Side-chain requirements of a nanobody directed at a CENP-V/GFA domain

An arginine on a target loop, flanked by aromatic and acidic binder side chains, is the most distinctive residue of this site. The target is a CENP-V/GFA domain-containing protein from Gammaproteobacteria, and the binder is a 120-residue nanobody. All structures and effects on binding described here are computed predictions, not measurements.

Target sequence: MHKGSCLCGRVRYEYSGGIDEVSMCHCKQCQKAQGSAFVAVAPILSEGFHITEGACYLKEYRASPNKSRVFCAECGSPLCSARDDRPEVKRLRLGTLGYPRAAK

Starting nanobody: EVQLVESGGGLVQPGGSLRLSCAASGFTISDYTMAWFRQAPGKEREFVAESDAFGGRVYGASVVGRFTMSRDDSKNTVYLQMNSLRAEDTAVYYCAAFDDDDDEPGETYWGQGTLVTVSS

Folding the sequences together gives this model.
Amino acid sequence: MHKGSCLCGRVRYEYSGGIDEVSMCHCKQCQKAQGSAFVAVAPILSEGFHITEGACYLKEYRASPNKSRVFCAECGSPLCSARDDRPEVKRLRLGTLGYPRAAK
Amino acid sequence: EVQLVESGGGLVQPGGSLRLSCAASGFTISDYTMAWFRQAPGKEREFVAESDAFGGRVYGASVVGRFTMSRDDSKNTVYLQMNSLRAEDTAVYYCAAFDDDDDEPGETYWGQGTLVTVSS
């Protein structure tokens, strides 16, 4: 079970699948959306991904009509993206894994 | 012109193995997310596996631990190794290619499918 959050901690999630390998995305939309030269992402199963807190803070942006980019409206942290024609898989932003402290 | 051609389907006993191939022509798979889907009669299409251009892989919950996807960019081909096959794996298996480049997204391509039948 993997757990993660946005920067401010309002949005939290769990993922029950494996995260085996990391991809480094260098496309311009990822660069602009993250403010970075690349973005570390992993493909994950949508069916194992659940927002556990703060769903009301989620906002979606569509720079391309077929693709959504989901982020926290309060702090701006990007969380994941997905294609409309492949909703079974999301791309998780790996920088959102974990919390700053143990919250158990 | 673009084609994805699946092969390697057939009849196999429960517990057996098959290896599916998907040969691509008309484009280079190295920049694409390659995926396998399956559809059994009367069922919705089910996600099986994907391999993105940068080494990320994910498997559907029903096949994880039994199926392995690989790609050989030099042969422009992807593979699905299916082990420990069960009756519920019976389906037409499709190869798909997704151009995930957000700046200039290309078309999505689908193969014609190859039938896998698992029965005693």
């Amino acid at each position: 079970m993997h757990k993660g959050s946005c920067l401010c901690g309002r949005v939290r999630y769990e993922y029950s699948g494996g995260i085996d390998e990391v991809s480094m995305c260098h496309c311009k939309q990822c660069q602009k959306a993250q403010g970075s030269a690349f973005v570390a992402v992993a493909p994950i199963l949508s069916e194992g991904f659940h927002i556990t807190e703060g769903a009301c803070y989620l906002k979606e942006y569509r720079a391309s009509p077929n693709k959504s980019r989901v982020f926290c409206a309060e702090c701006g942290s990007p969380l994941c993206s997905a294609r409309d024609d492949r909703p079974e898989v999301k791309r998780l932003r790996l920088g959102t894994l974990g919390y700053p402290r143990a919250a158990k | 012109e673009v084609q994805l051609v699946e092969s390697g389907g057939g009849l196999v006993q429960p517990g057996g193995s098959l290896r599916l191939s998907c040969a691509a022509s008309g484009f280079t798979i190295s920049d694409y997310t390659m995926a396998w889907f399956r559809q059994a009669p009367g069922k919705e299409r089910e996600f099986v596996a994907e391999s993105d251009a940068f080494g990320g892989r994910v498997y559907g919950a029903s096949v994880v631990g039994r199926f392995t996807m690989s790609r050989d960019d030099s042969k422009n081909t992807v593979y699905l190794q299916m082990n420990s096959l069960r009756a519920e794996d019976t389906a037409v298996y499709y190869c798909a290619a997704f151009d995930d480049d957000d700046d200039e997204p290309g078309e999505t391509y689908w193969g014609q499918g190859t039938l896998v039948t698992v029965s005693s």

Numbering is sequential along each chain and follows no antibody scheme. The loop arginine, target R86, initially lies against binder F37 and F98 and forms salt bridges with binder E50 and D100. The nanobody's CDR2 loop meets target E21, S23 and P43 to L45, while CDR3 reaches target R83 and C27 to Q29. Each trial makes one mutation in the template, the best binder so far, and is judged against it.

Trial 1 makes V58M in CDR2, where valine rests on a hydrophobic patch of target P43, I44, L45 and V89. The variant is predicted to reduce binding greatly. No reliable pose emerges, but compact, branched valine probably fits the patch better than long, flexible methionine.

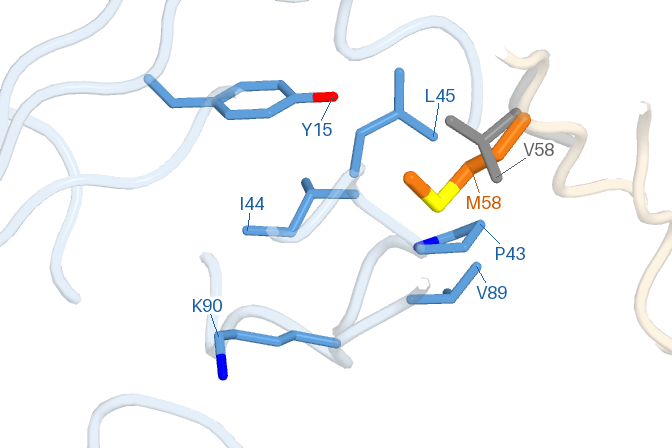
V58M overlaid on the template pose near target P43, I44, L45 and V89, with the old side chain gray, the new one orange and target residues blue. Throughout, dashed lines are the polar contacts of just the one model drawn; the description keeps to bonds found in a majority of the models.

Trial 2 introduces F98R in CDR3, replacing a ring that lies against target R83, D85 and R86. Under this mutation, the modelled interface becomes much weaker. The binder cannot be placed with confidence, plausibly because a positive charge now faces two arginines where a hydrophobic ring could pack.

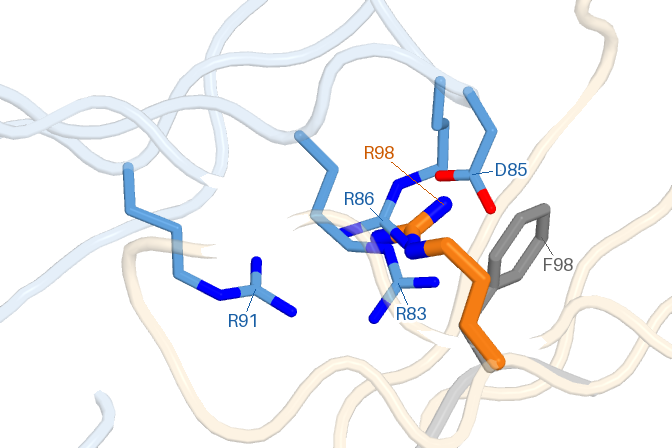
F98R overlaid on the template pose near target R83, D85 and R86.

Trial 3 tests G56K at a CDR2 glycine whose backbone hydrogen-bonds to target S23. Predicted affinity turns out far lower. The new contacts are uncertain, though such a close backbone approach may leave no room for a side chain.

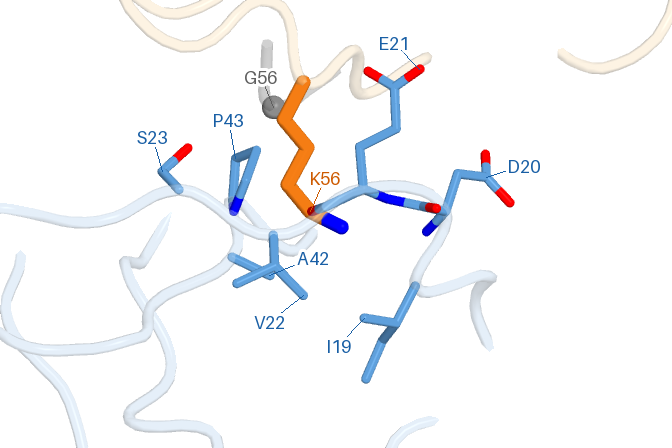
G56K overlaid on the template pose near target E21, V22 and S23.

Trial 4, F54Y, adds a hydroxyl to a CDR2 ring that touches target S23. The expected effect on affinity is strongly beneficial, and the variant becomes the template. Tyrosine lies along target strand residues S23, M24 and C25 and makes a main-chain hydrogen bond with M24. Binder G56 and R57 gain backbone pairing with target V22 and E21, respectively, and binder D52 packs against target R91. The more polar ring appears to settle CDR2 into register with this stretch.

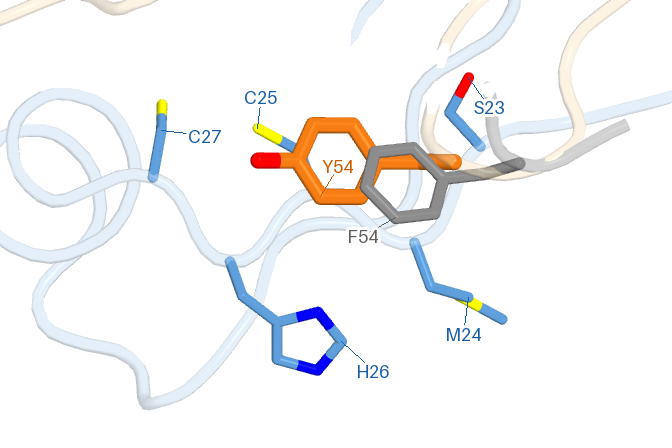
F54Y beside target S23, M24, C25 and H26.

Trial 5 makes F98S, removing the ring that contacts target R83, D85 and R86. Relative to the template, computed binding falls sharply. Serine touches R83 and hydrogen-bonds to R86, but binder D100 loses its salt bridges to target R86 and R91, and binder T33 loses its bond to R91. The ring may therefore help organize the surrounding polar contacts.

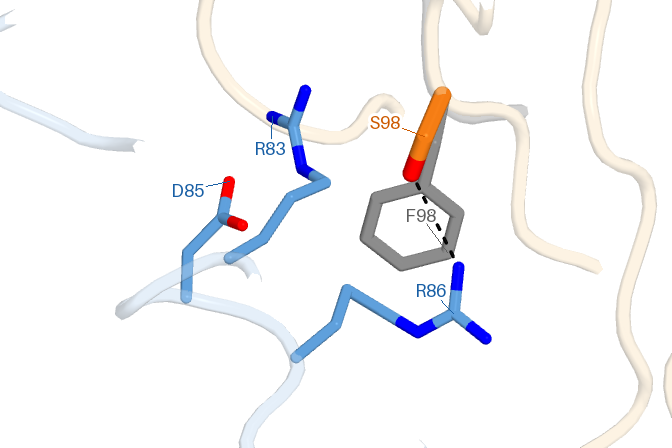
F98S beside target R83, D85 and R86.

Trial 6 introduces Y59K at a CDR2 tyrosine that only grazes target L45. The predicted interface becomes much weaker, with no dependable pose. So slight a contact does not explain the loss; the tyrosine may support the nanobody's own structure.

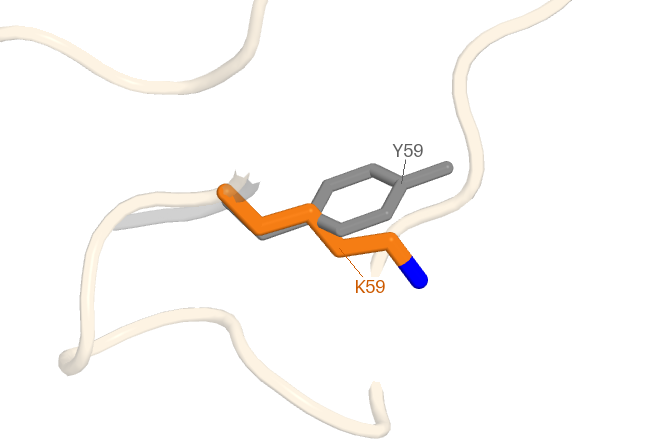
Y59K overlaid on the template pose, with no target residue close enough to draw.

Trial 7 tests G56P, at the glycine now paired with the backbone of target V22. Modelled affinity turns out far lower, and the binder's placement is unresolved. Proline lacks an amide hydrogen and restricts backbone angles, either of which could disrupt a pairing that glycine allows.

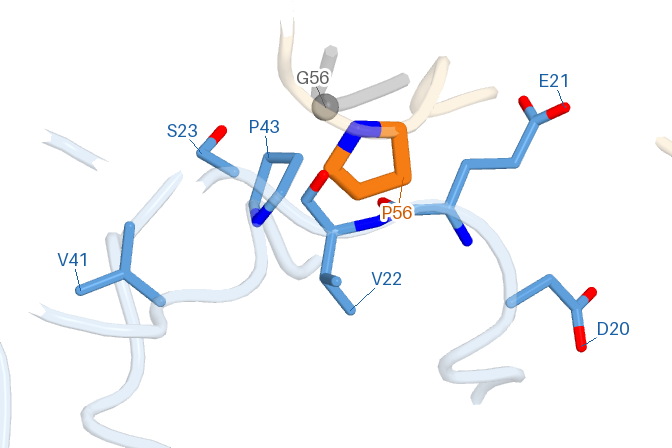
G56P overlaid on the template pose near target E21, V22 and S23.

Trial 8 makes R57Y in CDR2, where arginine engages target E21 through packing, a salt bridge and a main-chain hydrogen bond. The expected effect on affinity is severely detrimental. No convincing complex forms in the prediction, and the missing positive charge opposite the glutamate is a likely cause.

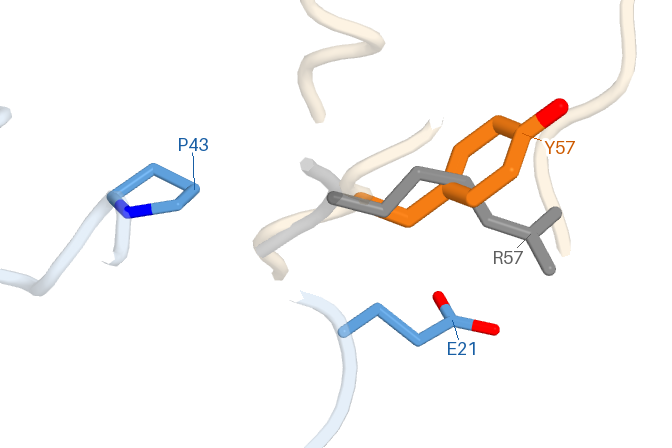
R57Y overlaid on the template pose near target E21 and P43.

Trial 9, D52R, reverses the charge of a CDR2 aspartate that hydrogen-bonds to target S23 and makes packing and ionic contact with target R91. The variant greatly reduces predicted binding. Arginine keeps the S23 bond and touches target P43 and R91, but brings like charges together. Binder Y54 loses its hold on target S23 and M24, while binder D103 gains contacts with target C27 to Q29. Repulsion and bulk probably displace CDR2.

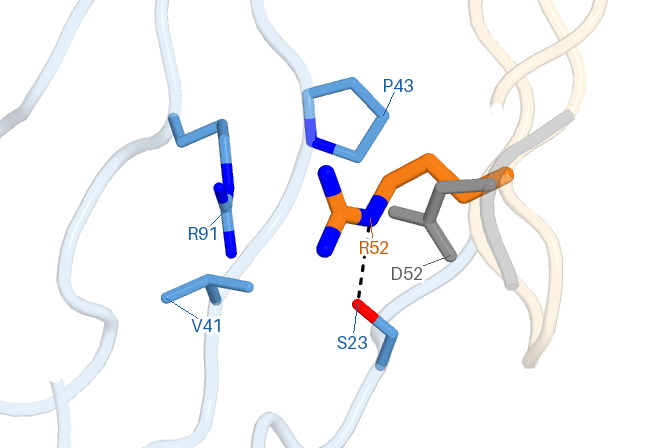
D52R beside target S23, P43 and R91.

Trial 10 introduces R57K at the arginine that pairs with target E21 through both charge and backbone. The modelled interface becomes stronger, and the mutation joins F54Y in the template. Lysine retains the same interactions with E21, while target R91 loses a hydrogen bond from binder T33 and packing from binder D52. The contrast with tyrosine suggests that charge matters, but the contacts do not explain lysine's advantage over arginine.

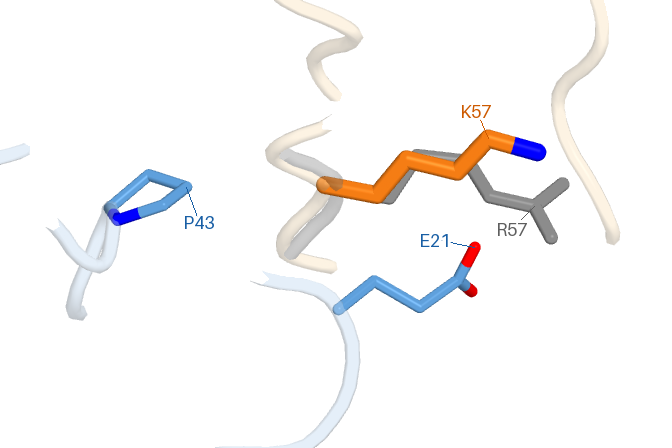
R57K beside target E21 and P43.

Trial 11 tests G56M at the glycine bonded to the main chain of target V22. Computed affinity turns out far lower, and no trustworthy pose is found. Charged, cyclic and hydrophobic replacements all fare poorly, suggesting a need for glycine's small size or backbone freedom.

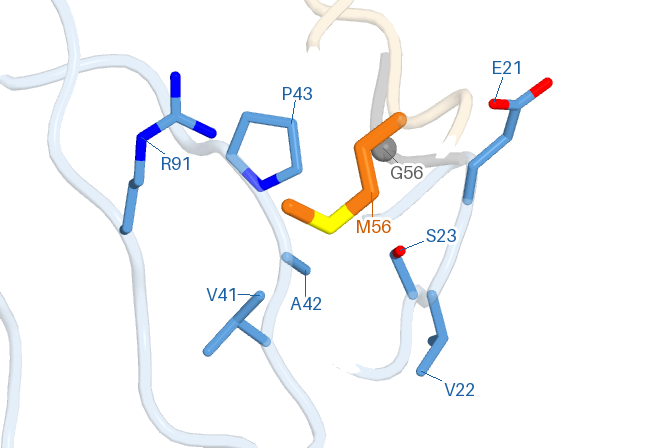
G56M near target V22, S23, P43 and R91.

Trial 12 makes G55D at the adjacent glycine, which lightly brushes target E21, V22 and S23. The predicted effect on affinity is strongly detrimental. Aspartate only skims E21, and binder Y54 and G56 lose their backbone bonds to target M24 and V22. Elsewhere, binder F37 shifts from target E88 to R86, and binder T33 regains target R91. Repulsion from E21 or an altered turn could be pulling CDR2 out of register.

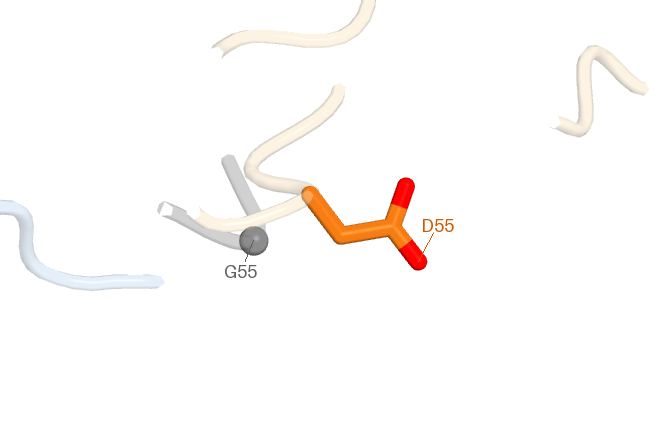
G55D with the old binder laid onto the new pose and no target residue close enough to draw.

Trial 13 introduces F98V at the ring lying against target R83, D85 and R86. The variant is computed to bind much less well than the template. Its pose is uncertain, but hydrophobicity alone seems insufficient, since valine lacks the reach and flat face of phenylalanine.

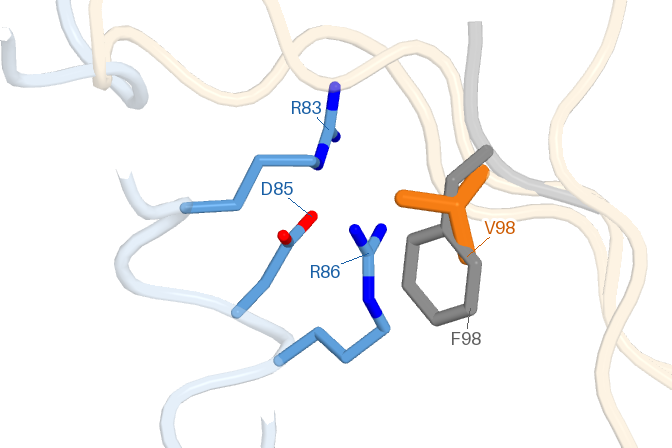
F98V overlaid on the template pose near target R83, D85 and R86.

Trial 14 tests E107A at a CDR3 glutamate with no persistent target contact. The predicted interface becomes much weaker, and the binder has no well-defined position. Direct contacts offer no explanation; the glutamate might shape CDR3 or complement the site's positive charge from a distance.

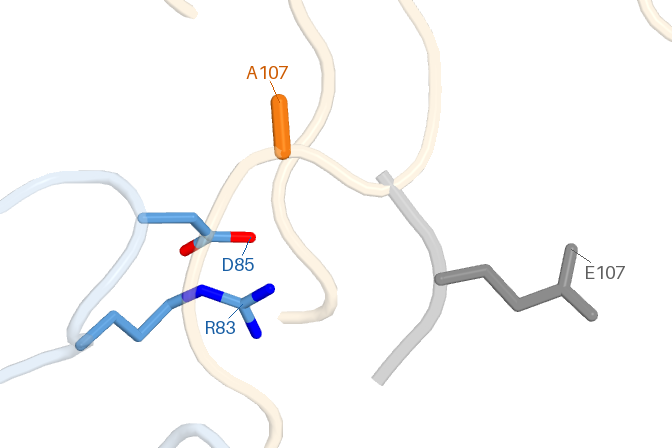
E107A overlaid on the template pose near target R83 and D85.

Trial 15 makes E50T in CDR2, where glutamate forms a salt bridge with target R86 and rests against target V89. Expected affinity turns out far lower. No new contacts can be assigned reliably, but threonine is neutral and probably too short to engage the arginine.

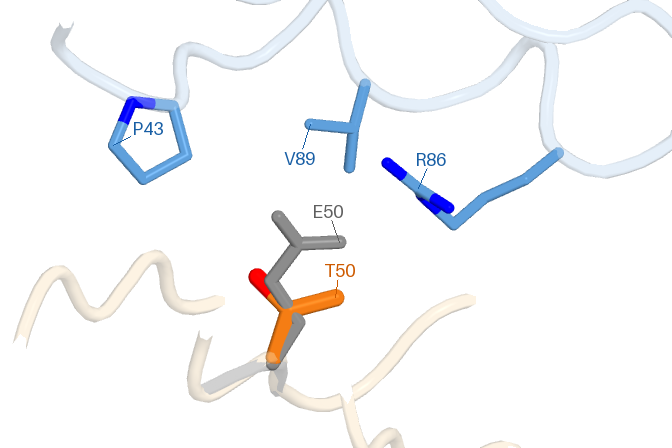
E50T overlaid on the template pose near target P43, R86 and V89.

Trial 16 introduces D102L at a CDR3 aspartate whose backbone hydrogen-bonds to target Q29. Essentially no effect on affinity is expected, and the template keeps aspartate. Leucine preserves the bond, presumably because a main-chain contact depends little on the side chain.

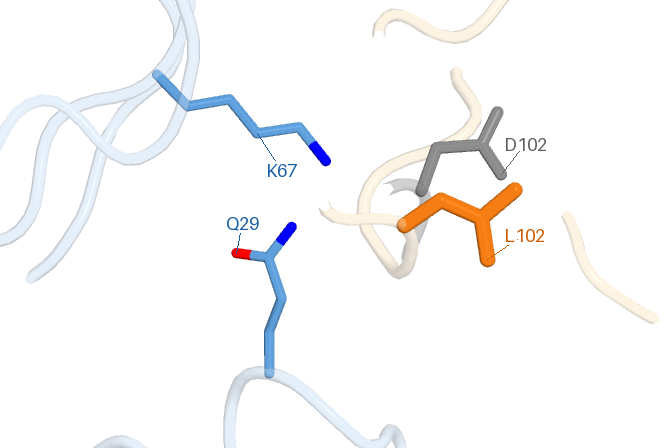
D102L beside target Q29 and K67.

Trial 17 tests D100W in CDR3, where aspartate forms salt bridges with target R83 and R86 and a backbone hydrogen bond to target K67. The variant reduces modelled binding severely and yields no credible pose. A bulky, neutral indole probably fits poorly among basic residues that accommodate a small acid.

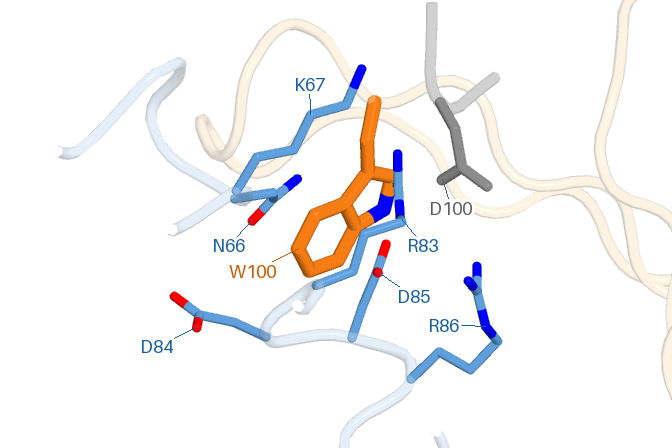
D100W overlaid on the template pose near target K67, R83 and R86.

Trial 18 makes D99P at a CDR3 aspartate that hydrogen-bonds to target R83 through its backbone. The predicted interface becomes stronger, and the mutation is carried forward. Proline makes only glancing contact with R83, binder D100 loses its salt bridge to target R86, and binder P105 leaves target P65. These losses do not account for the gain, although proline may stiffen CDR3 in a favorable shape.

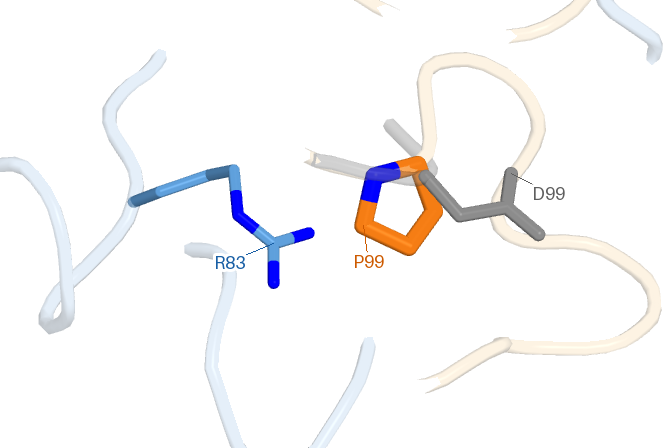
D99P beside target R83.

Trial 19 introduces F98H, at a ring that now contacts target D85 and R86. Predicted affinity turns out far lower, with no settled pose. Histidine is aromatic but smaller and more polar, so the position seems to need both the size and the hydrophobic face of phenylalanine.

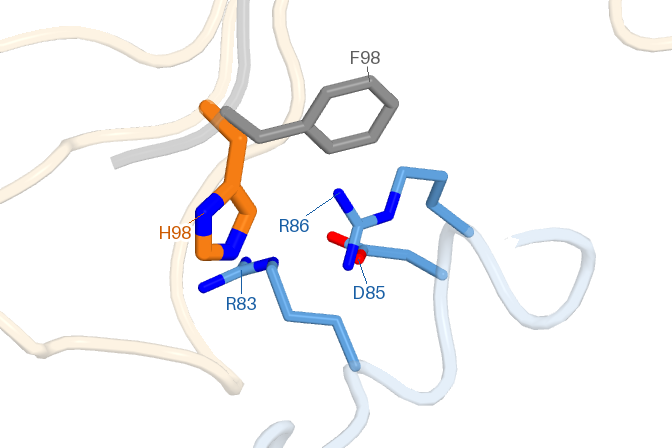
F98H overlaid on the template pose near target R83, D85 and R86.

The best design overall combines F54Y, R57K and D99P. Its interface is modelled with confidence, and it is predicted to bind far better than the starting nanobody.

Final nanobody: EVQLVESGGGLVQPGGSLRLSCAASGFTISDYTMAWFRQAPGKEREFVAESDAYGGKVYGASVVGRFTMSRDDSKNTVYLQMNSLRAEDTAVYYCAAFPDDDDEPGETYWGQGTLVTVSS

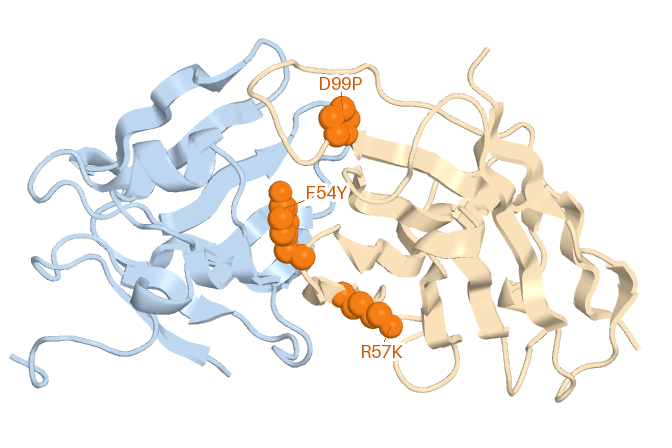
The whole final complex, with the target pale blue, the binder pale orange and the side chains of binder Y54, K57 and P99 as orange spheres.

The predictions favor a binder whose CDR2 pairs with the target backbone from E21 to M24, with tyrosine at binder position 54, glycines at 55 and 56, and a positive residue, preferably lysine, at 57 opposite target E21. Binder V58 and framework F47 cover the hydrophobic patch around target L45 and V89. The target's arginines are best met by acids at binder positions 50, 52 and 100, and by phenylalanine at 98 against target D85 and R86. In CDR3, proline is favored at 99, and 102 accepts either aspartate or leucine.

The predictions disfavor replacing those CDR2 glycines, placing positive charge beside the target's arginines, lengthening binder V58 to methionine, and exchanging binder F98 for smaller or more polar residues. They also favor keeping binder Y59 and E107, even though these make little or no contact with the target.